Student: The target is the gamma subunit of bacterial pyruvate ferredoxin oxidoreductase: MLKEIRWHGRGGQGSFTGAKLLGTAASLHDDRFAQAFPSFGPERRGAPVLGFNRISDRPITDRSEIGLCDFIIFLDDTLWSDRYFGDLKKDALILINTADKNLSDARIRTIDATGLALEILGLPIANTAMLGALAALSRETVSYNALVEALKSSLKTSVLEKNLILLEKAYERF

The starting nanobody, numbered sequentially along its chain, is: QVQLQESGGGLVQPGGSLRLSCAASGTIVDRLYMGWYRQAPGKERELVASIFILGTTIYAESVEGRFTISRDNVKNTLYLQMNSLKPEDTAMYYCRDVLKDSWGQGTQVTVSS

Computed backbone of the complex, before any changes:
């Protein structure tokens, strides 16, 4: 099993933070091998920022760029377009943070992660919710409990409670 | 609207145990994000423990290993089992529906020799 994942976001939206947390959860709590790495465009506000994961049940020796993906995750729906269907492996999914319910395609899954994060955290930081959605869509990529344990180890108790609520609500949407 | 009523507080010696209960009405506790919080005199309210709909639990570092949060759907009640109590655990204890910000009236726990 090998899952290759690409995260799309703008600066400050947490593409690499999401990728790092996913890698931590998979490697430390799901007995997986994981890579997490960024790619940055020119440094300017609002510019696209990419995060990447490889997750496997075997040691990962591939250090090349990720081209075709099992999941493509959009933290910002302004970055989405139908050209990204060309970057999908067979049976791959695109997961989009959007309130737009009119994105109807068998390869697309949507969640209003920003709206949910604003409601629960008071901040538009969607990466925790997108991880919950990913775990619901693909158990072999990462388990829900691994994400819980990664959050417990990463966050102070004062912010952990609401982040776990956000993770749980996103997971239950799928 | 959820209504919450705590009970089970009291005076106990250091090293003793108490079990707090929070009876809920208006909805079932399995559908709520529930927590126990405490406030000592002159201090800010702090989280003690929380339980989530899927059964995840979290604890403040100061109580981990000594306190256990649980719930019972049949009795519609949230519990806090408190073991190895210390004077520092002396506080008013509250249960809370975290999302609706609904609080009980509190039950006093006093740990004193």
């Amino acid at each position: 099993m090998l899952k290759e994942i690409r995260w799309h976001g703008r600066g400050g939206q947490g593409s690499f933070t999401g990728a790092k947390l996913l890698g931590t959860a998979a490697s430390l709590h799901d007995d997986r091998f994981a890579q997490a790495f960024p790619s940055f465009g020119p440094e300017r506000r609002g510019a696209p920022v990419l995060g990447f994961n490889r997750i496997s049940d075997r040691p990962i020796t591939d250090r090349s760029e990720i081209g075709l993906c099992d999941f493509i995750i959009f933290l910002d729906d302004t970055l989405w377009s139908d050209r990204y269907f060309g970057d999908l492996k067979k049976d791959a999914l695109i997961l989009i943070n959007t309130a737009d319910k009119n994105l109807s395609d068998a390869r697309i899954r949507t969640i209003d992660a920003t709206g949910l994060a604003l409601e629960i955290l008071g901040l538009p930081i969607a990466n925790t919710a997108m991880l919950g959605a990913l775990a619901a869509l693909s158990r072999e990529t990462v388990s829900y409990n691994a994400l819980v344990e990664a959050l417990k180890s990463s966050l102070k108790t004062s912010v952990l409670e609401k982040n776990l609520i956000l993770l749980e609500k996103a997971y239950e949407r799928f | 609207q959820v209504q919450l009523q705590e009970s089970g507080g009291g005076l106990v010696q250091p090293g003793g145990s108490l079990r707090l209960s929070c009876a809920a009405s208006g909805t079932i506790v399995d559908r709520l994000y529930m927590g126990w919080y405490r406030q000592a005199p002159g201090k800010e309210r702090e989280l003690v423990a929380s339980i989530f709909i899927l059964g995840t639990t979290i604890y403040a570092e100061s109580v981990e290993g000594r306190f256990t949060i649980s719930r019972d759907n049949v009795k519609n009640t949230l519990y806090l089992q408190m073991n190895s109590l210390k004077p520092e655990d002396t506080a008013m204890y509250y249960c809370r529906d975290v999302l609706k910000d609904s609080w009980g009236q509190g039950t006093q726990v006093t740990v004193s020799s």

Tutor: All structures and binding outcomes here are predictions from models of the complex, not measurements.

Student: What happens if the binder's isoleucine 53 goes to proline and tyrosine 59 to glutamine?

Tutor: This mutant ranks higher and becomes the parent sequence. In CDR2, Ile53 makes a backbone hydrogen bond to the target's Glu168, whereas Pro53, lacking a backbone NH, simply rests against it. The binder's Tyr33 also loses its hydrogen bond to Glu168, and neither residue at 59 steadily touches the target. These contacts don't explain the gain.

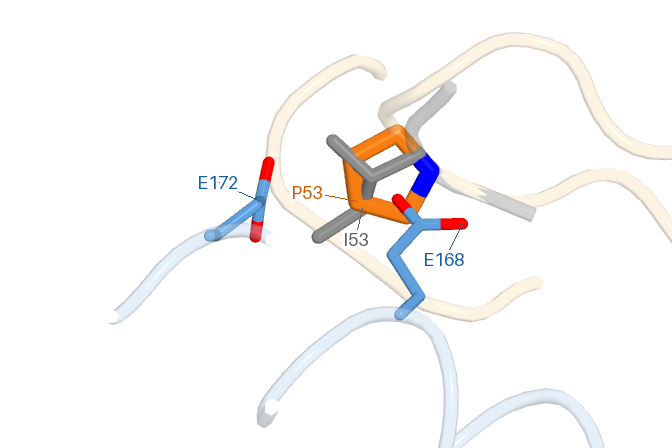
Isoleucine 53 to proline, with the old side chain gray, the new one orange, and target Glu168 and Glu172 blue. Each close-up shows one of several predicted models, with close polar atoms joined by dashes; the text follows the consensus of the predictions, so the two can differ.

Student: What about tyrosine 33 to phenylalanine with valine 98 to isoleucine?

Tutor: The calculation strongly disfavors them, so the parent sequence stays. Tyr33 in CDR1 lies against target Ile165, Glu168 and Lys169, while Val98 in CDR3 meets Glu161 and Ile165. Removing a hydroxyl and adding a carbon are small changes, yet the mutant has no reliable binding position from which to assign blame.

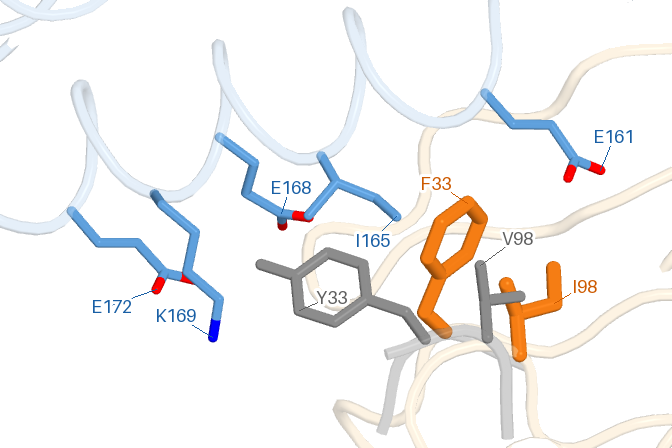
Tyrosine 33 to phenylalanine and valine 98 to isoleucine, with target Glu161, Ile165, Glu168, Lys169 and Glu172.

Student: Suppose tyrosine 33 to phenylalanine comes with isoleucine 58 to leucine.

Tutor: That ranks far lower, and neither edit is kept. In the parent sequence, Ile58 of CDR2 touches target Glu161 and Leu164. Leucine only moves a branch in the side chain, but this mutant's placement is too uncertain to compare contacts.

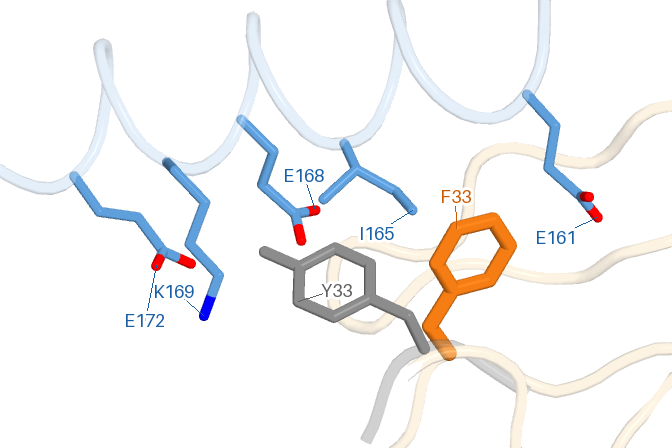
Tyrosine 33 to phenylalanine, with target Glu161, Ile165, Glu168, Lys169 and Glu172.

Student: And aspartate 30 to asparagine with isoleucine 58 to leucine?

Tutor: The pair is computed to be favorable, and both enter the parent sequence. Leu58 keeps target Glu161 and Leu164 and also reaches Leu160, while the binder's Ser50 settles closer against Glu161. Leucine's shape may suit this hydrophobic patch. Position 30 in CDR1 has no steady contact either way, but it sheds a negative charge, so Leu58 cannot take sole credit.

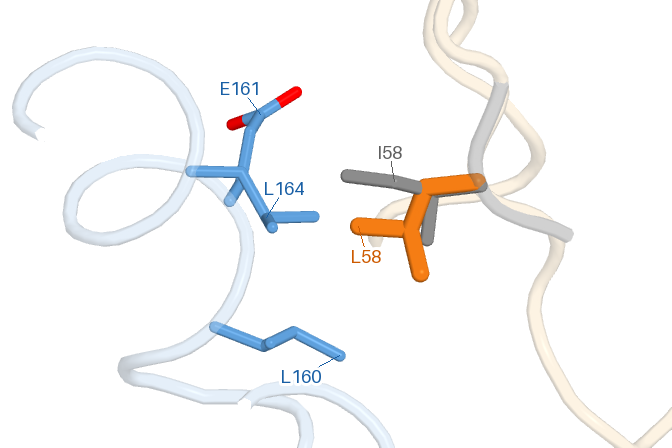
Isoleucine 58 to leucine, with target Leu160, Glu161 and Leu164.

Student: How do serine 50 to tyrosine and threonine 57 to tyrosine fare?

Tutor: They rank much lower and are dropped. Within CDR2, Ser50 hydrogen-bonds to target Glu161, and the backbone of Thr57 to Lys152. A large ring may not fit where serine sits, although the mutant gives no dependable complex to confirm that.

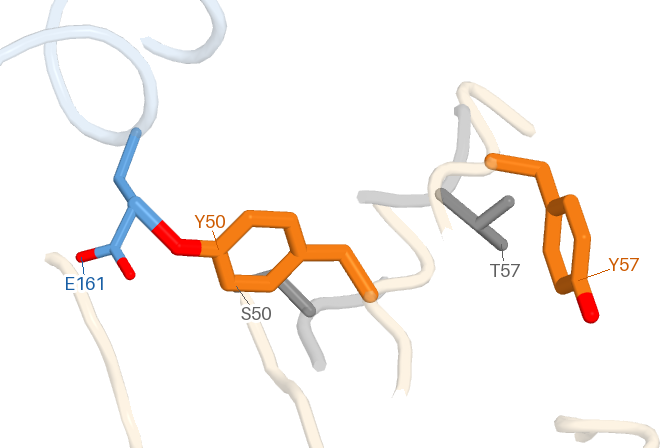
Serine 50 to tyrosine and threonine 57 to tyrosine, with target Glu161.

Student: What comes of proline 53 to valine with valine 98 to isoleucine?

Tutor: The result is computed to be highly unfavorable, leaving the parent sequence unchanged. Where Pro53 only grazes target Glu168, Val53 forms a backbone hydrogen bond to it and touches Ile165. Ile98 leaves Glu161 and Ile165 for a backbone hydrogen bond to Lys152. The binder sits differently, so these bonds are not additions to the old interface.

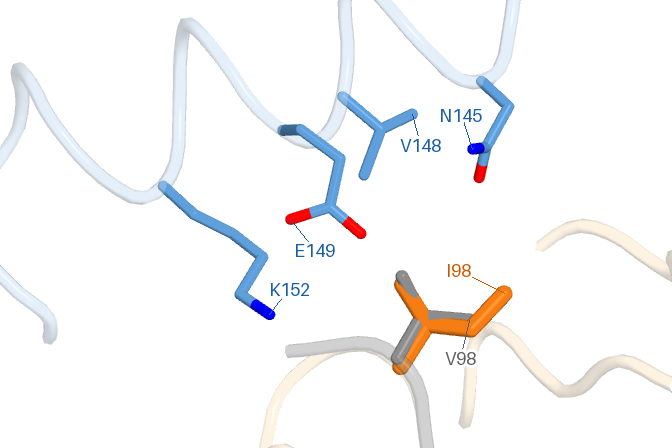
Valine 98 to isoleucine, with the old binder laid onto the new pose and target Asn145, Val148, Glu149 and Lys152.

Student: Consider tyrosine 33 to isoleucine, proline 53 to lysine and threonine 56 to valine.

Tutor: This mutant ranks far below the parent sequence, which stands. Lys53 gains a backbone hydrogen bond to target Glu168 and a salt bridge to Glu172, and Val56 adds Tyr144 to threonine's contact with Val148. But Ile33 keeps only Ile165, and the binder's Ser50, Phe52 and Val98 no longer press against Glu161, with Phe52 picking up Glu168. Losing the ring's broad surface may outweigh the gains.

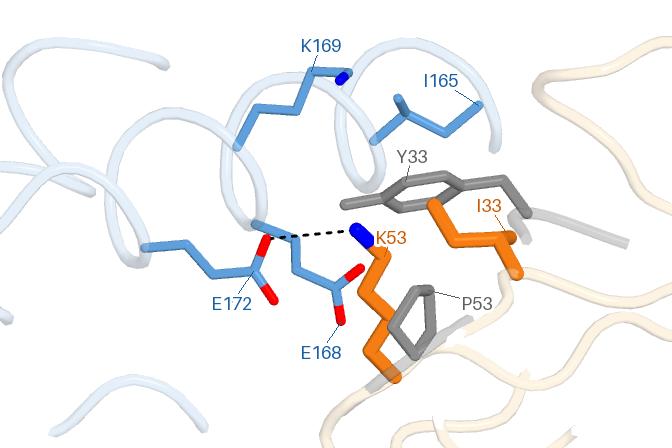
Tyrosine 33 to isoleucine and proline 53 to lysine, with target Ile165, Glu168, Lys169 and Glu172.

Student: What about serine 50 to alanine and arginine 96 to glutamine?

Tutor: The calculation disfavors them, and they are left out. Ala50 has no hydroxyl to offer target Glu161, and Gln96 in CDR3 gives up arginine's positive charge and faint contact there. Framework Tyr37 also loses its hydrogen bond to Glu161, and Leu58 slips off Leu160 and Leu164. The glutamate's polar partners may help seat the neighboring hydrophobic contacts.

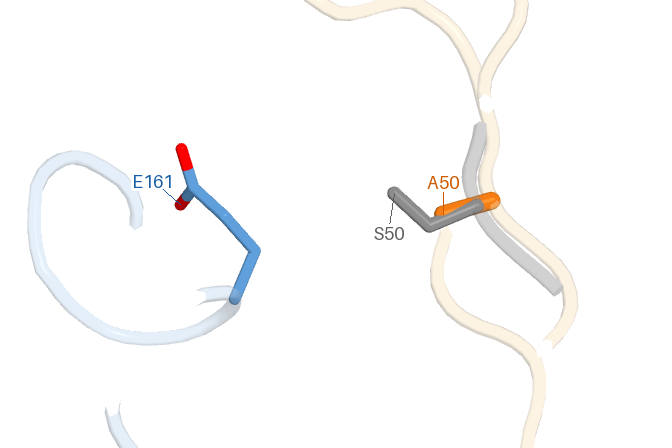
Serine 50 to alanine, with target Glu161.

Student: How about tyrosine 33 to phenylalanine with threonine 56 to serine?

Tutor: That ranks much lower, so the parent sequence holds. Serine lacks threonine's methyl group, which may help cover target Val148. The model cannot place this mutant with confidence, so the cause stays open.

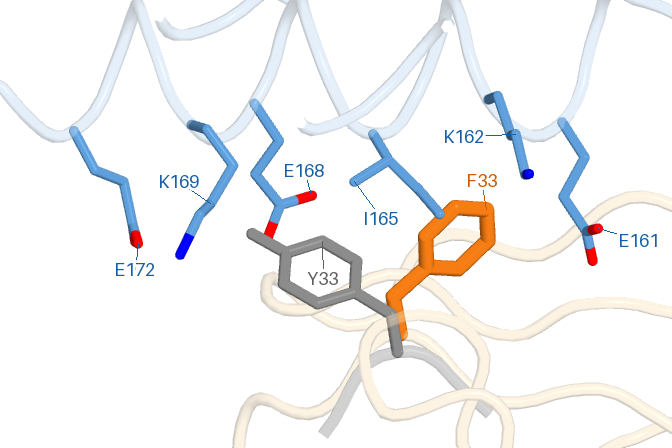
Tyrosine 33 to phenylalanine, laid onto the earlier design's pose, with target Glu161, Lys162, Ile165, Glu168, Lys169 and Glu172.

Student: Take serine 50 to aspartate, valine 98 to methionine and leucine 99 to tyrosine.

Tutor: All three are discarded, as the mutant is heavily disfavored. No trustworthy complex emerges. Aspartate would put a negative charge beside target Glu161, and the larger CDR3 residues might crowd Ile165, which Val98 and Leu99 both touch.

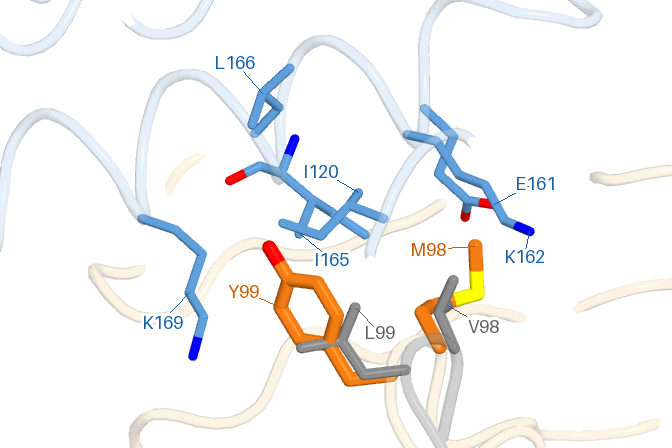
Leucine 99 to tyrosine and valine 98 to methionine, laid onto the earlier design's pose, with target Ile120, Glu161, Lys162, Ile165, Leu166 and Lys169.

Student: What of tyrosine 33 to phenylalanine, methionine 34 to isoleucine and glutamine 59 to tyrosine?

Tutor: This mutant ranks higher and is the new parent sequence. Phe33 covers target Ile165, Glu168 and Lys169 just as tyrosine does, so the hydroxyl looks dispensable here. Positions 34 and 59 have no steady target contact before or after, and Ser50 eases away from Glu161 while keeping its hydrogen bond. The contacts don't account for the gain, but Phe33's earlier poor results evidently depend on the surrounding sequence.

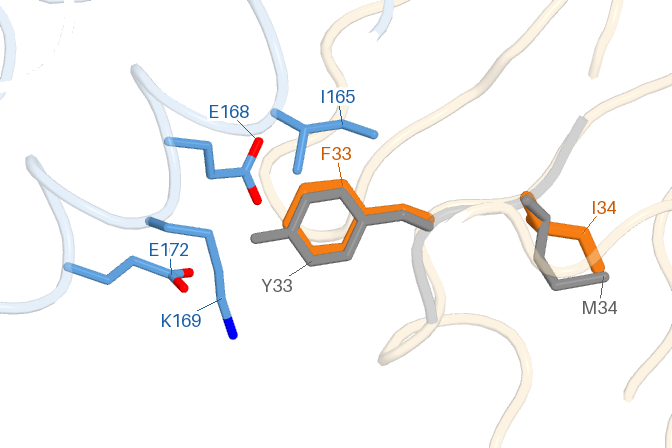
Tyrosine 33 to phenylalanine and methionine 34 to isoleucine, with target Ile165, Glu168, Lys169 and Glu172.

Student: And serine 50 to histidine with valine 98 to arginine?

Tutor: They are computed to be very unfavorable and are not adopted. His50 preserves the hydrogen bond to target Glu161, and Arg98 adds a salt bridge to it, but also brings positive charge close to target Lys162. The binder's Phe52 loses Glu161, and Leu58 loses Leu164. Repulsion and crowding may cost more than the salt bridge returns.

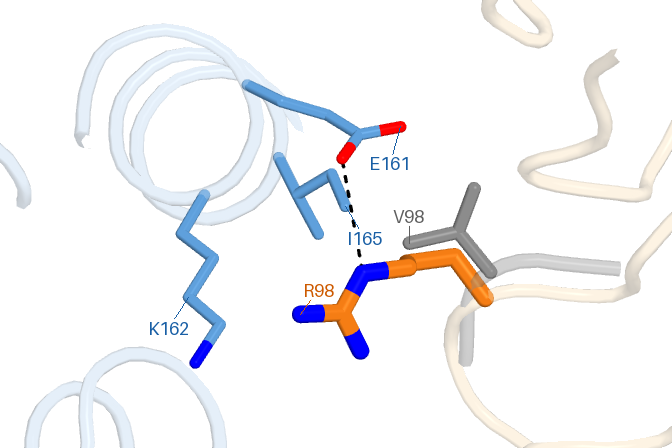
Valine 98 to arginine, with target Glu161, Lys162 and Ile165.

Student: Where do phenylalanine 33 to tryptophan, leucine 54 to tyrosine and leucine 99 to tyrosine lead?

Tutor: To a far lower rank, so the parent sequence remains. Leu54 in CDR2 nestles among target Tyr144, Glu168, Tyr171 and Glu172, with a backbone hydrogen bond to Glu168. Each edit enlarges a side chain already touching the target, so crowding is plausible, but the mutant finds no convincing fit to inspect.

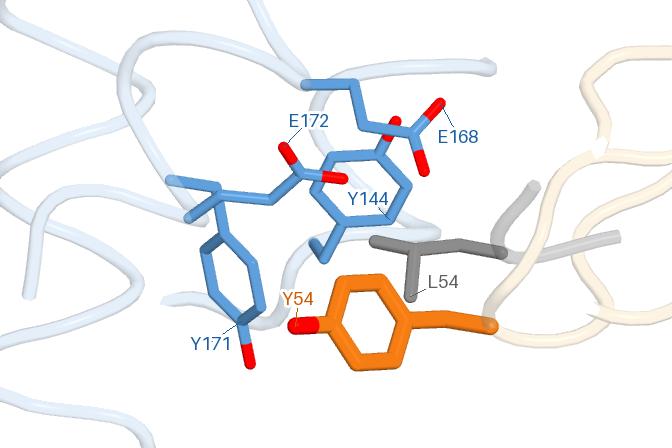
Leucine 54 to tyrosine, with target Tyr144, Glu168, Tyr171 and Glu172.

Student: What about phenylalanine 33 to tyrosine, serine 50 to threonine and leucine 54 to phenylalanine?

Tutor: The mutant ranks lower and is set aside. Tyr33 adds a hydrogen bond to target Glu168, and Thr50 keeps the one to Glu161. However, Phe54 loses Glu172 while retaining leucine's other contacts, and framework Leu47 loses Glu161. The extra bulk at 50 or 54 may nudge the binder out of register.

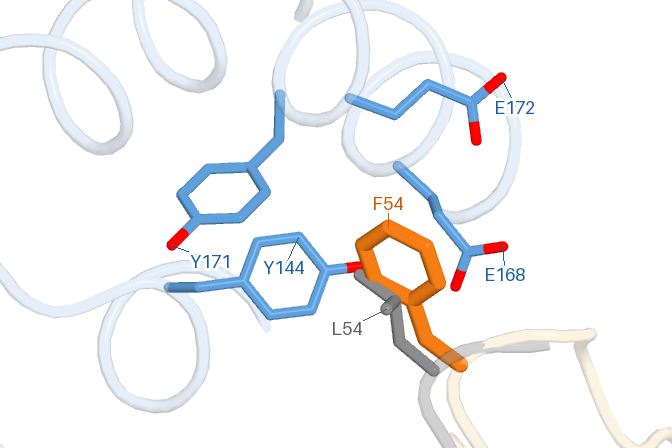
Leucine 54 to phenylalanine, with target Tyr144, Glu168, Tyr171 and Glu172.

Student: And phenylalanine 33 to alanine, proline 53 to asparagine and threonine 57 to tryptophan?

Tutor: The calculation strongly disfavors them, and the parent sequence stays. Asn53 hydrogen-bonds to target Glu172 and, through its backbone, Glu168. Trp57 retains the backbone bond to Lys152, while the binder's Leu58 gains Lys152 and Leu99 gains Ile120. Yet Ala33, like Ile33 earlier, reaches only Ile165, again suggesting that the ring matters.

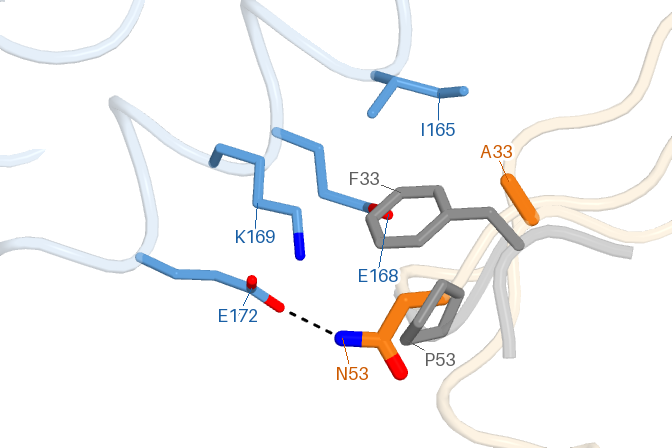
Phenylalanine 33 to alanine and proline 53 to asparagine, with target Ile165, Glu168, Lys169 and Glu172.

Student: Which design is best overall?

Tutor: The current parent sequence, which ranks far above the start and has a confidently predicted interface. It carries Asn30, Phe33, Ile34, Pro53 and Leu58, with Tyr59 restored: QVQLQESGGGLVQPGGSLRLSCAASGTIVNRLFIGWYRQAPGKERELVASIFPLGTTLYAESVEGRFTISRDNVKNTLYLQMNSLKPEDTAMYYCRDVLKDSWGQGTQVTVSS

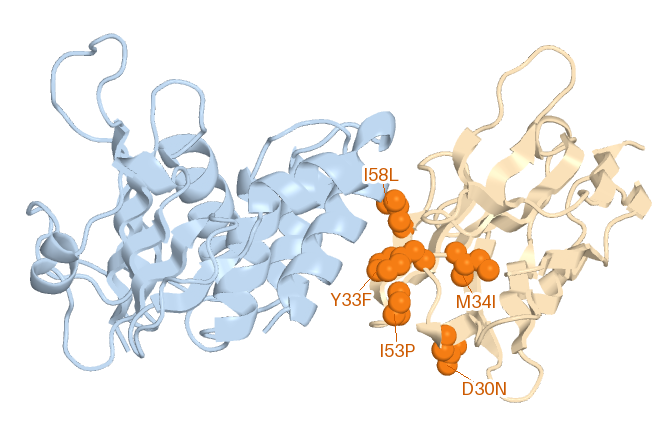
The whole final complex, with the target pale blue, the binder pale orange, and side chains that differ from the start as orange spheres.

Student: So what does this target want from a binder?

Tutor: The predictions favor close-fitting hydrophobic side chains along its helical surface. That means phenylalanine or tyrosine at binder position 33 over target Ile165, Glu168 and Lys169, with Phe52 against Glu161, Leu164 and Ile165. Leu54 sits by Tyr144 and Tyr171, Leu58 by Leu160 and Leu164, and Val98 and Leu99 by Ile165.

They also favor hydroxyls from binder Tyr37 and Ser50 for target Glu161, with Leu47 alongside. Thr56 covers Val148, and the backbones at 54 and 57 bond to Glu168 and Lys152.

They disfavor mutants that remove the ring at 33, replace Ser50, or enlarge 54, 98 or 99, and added salt bridges do not rescue the mutants carrying them. Because the edits always come in groups, these are tendencies rather than rules for single residues.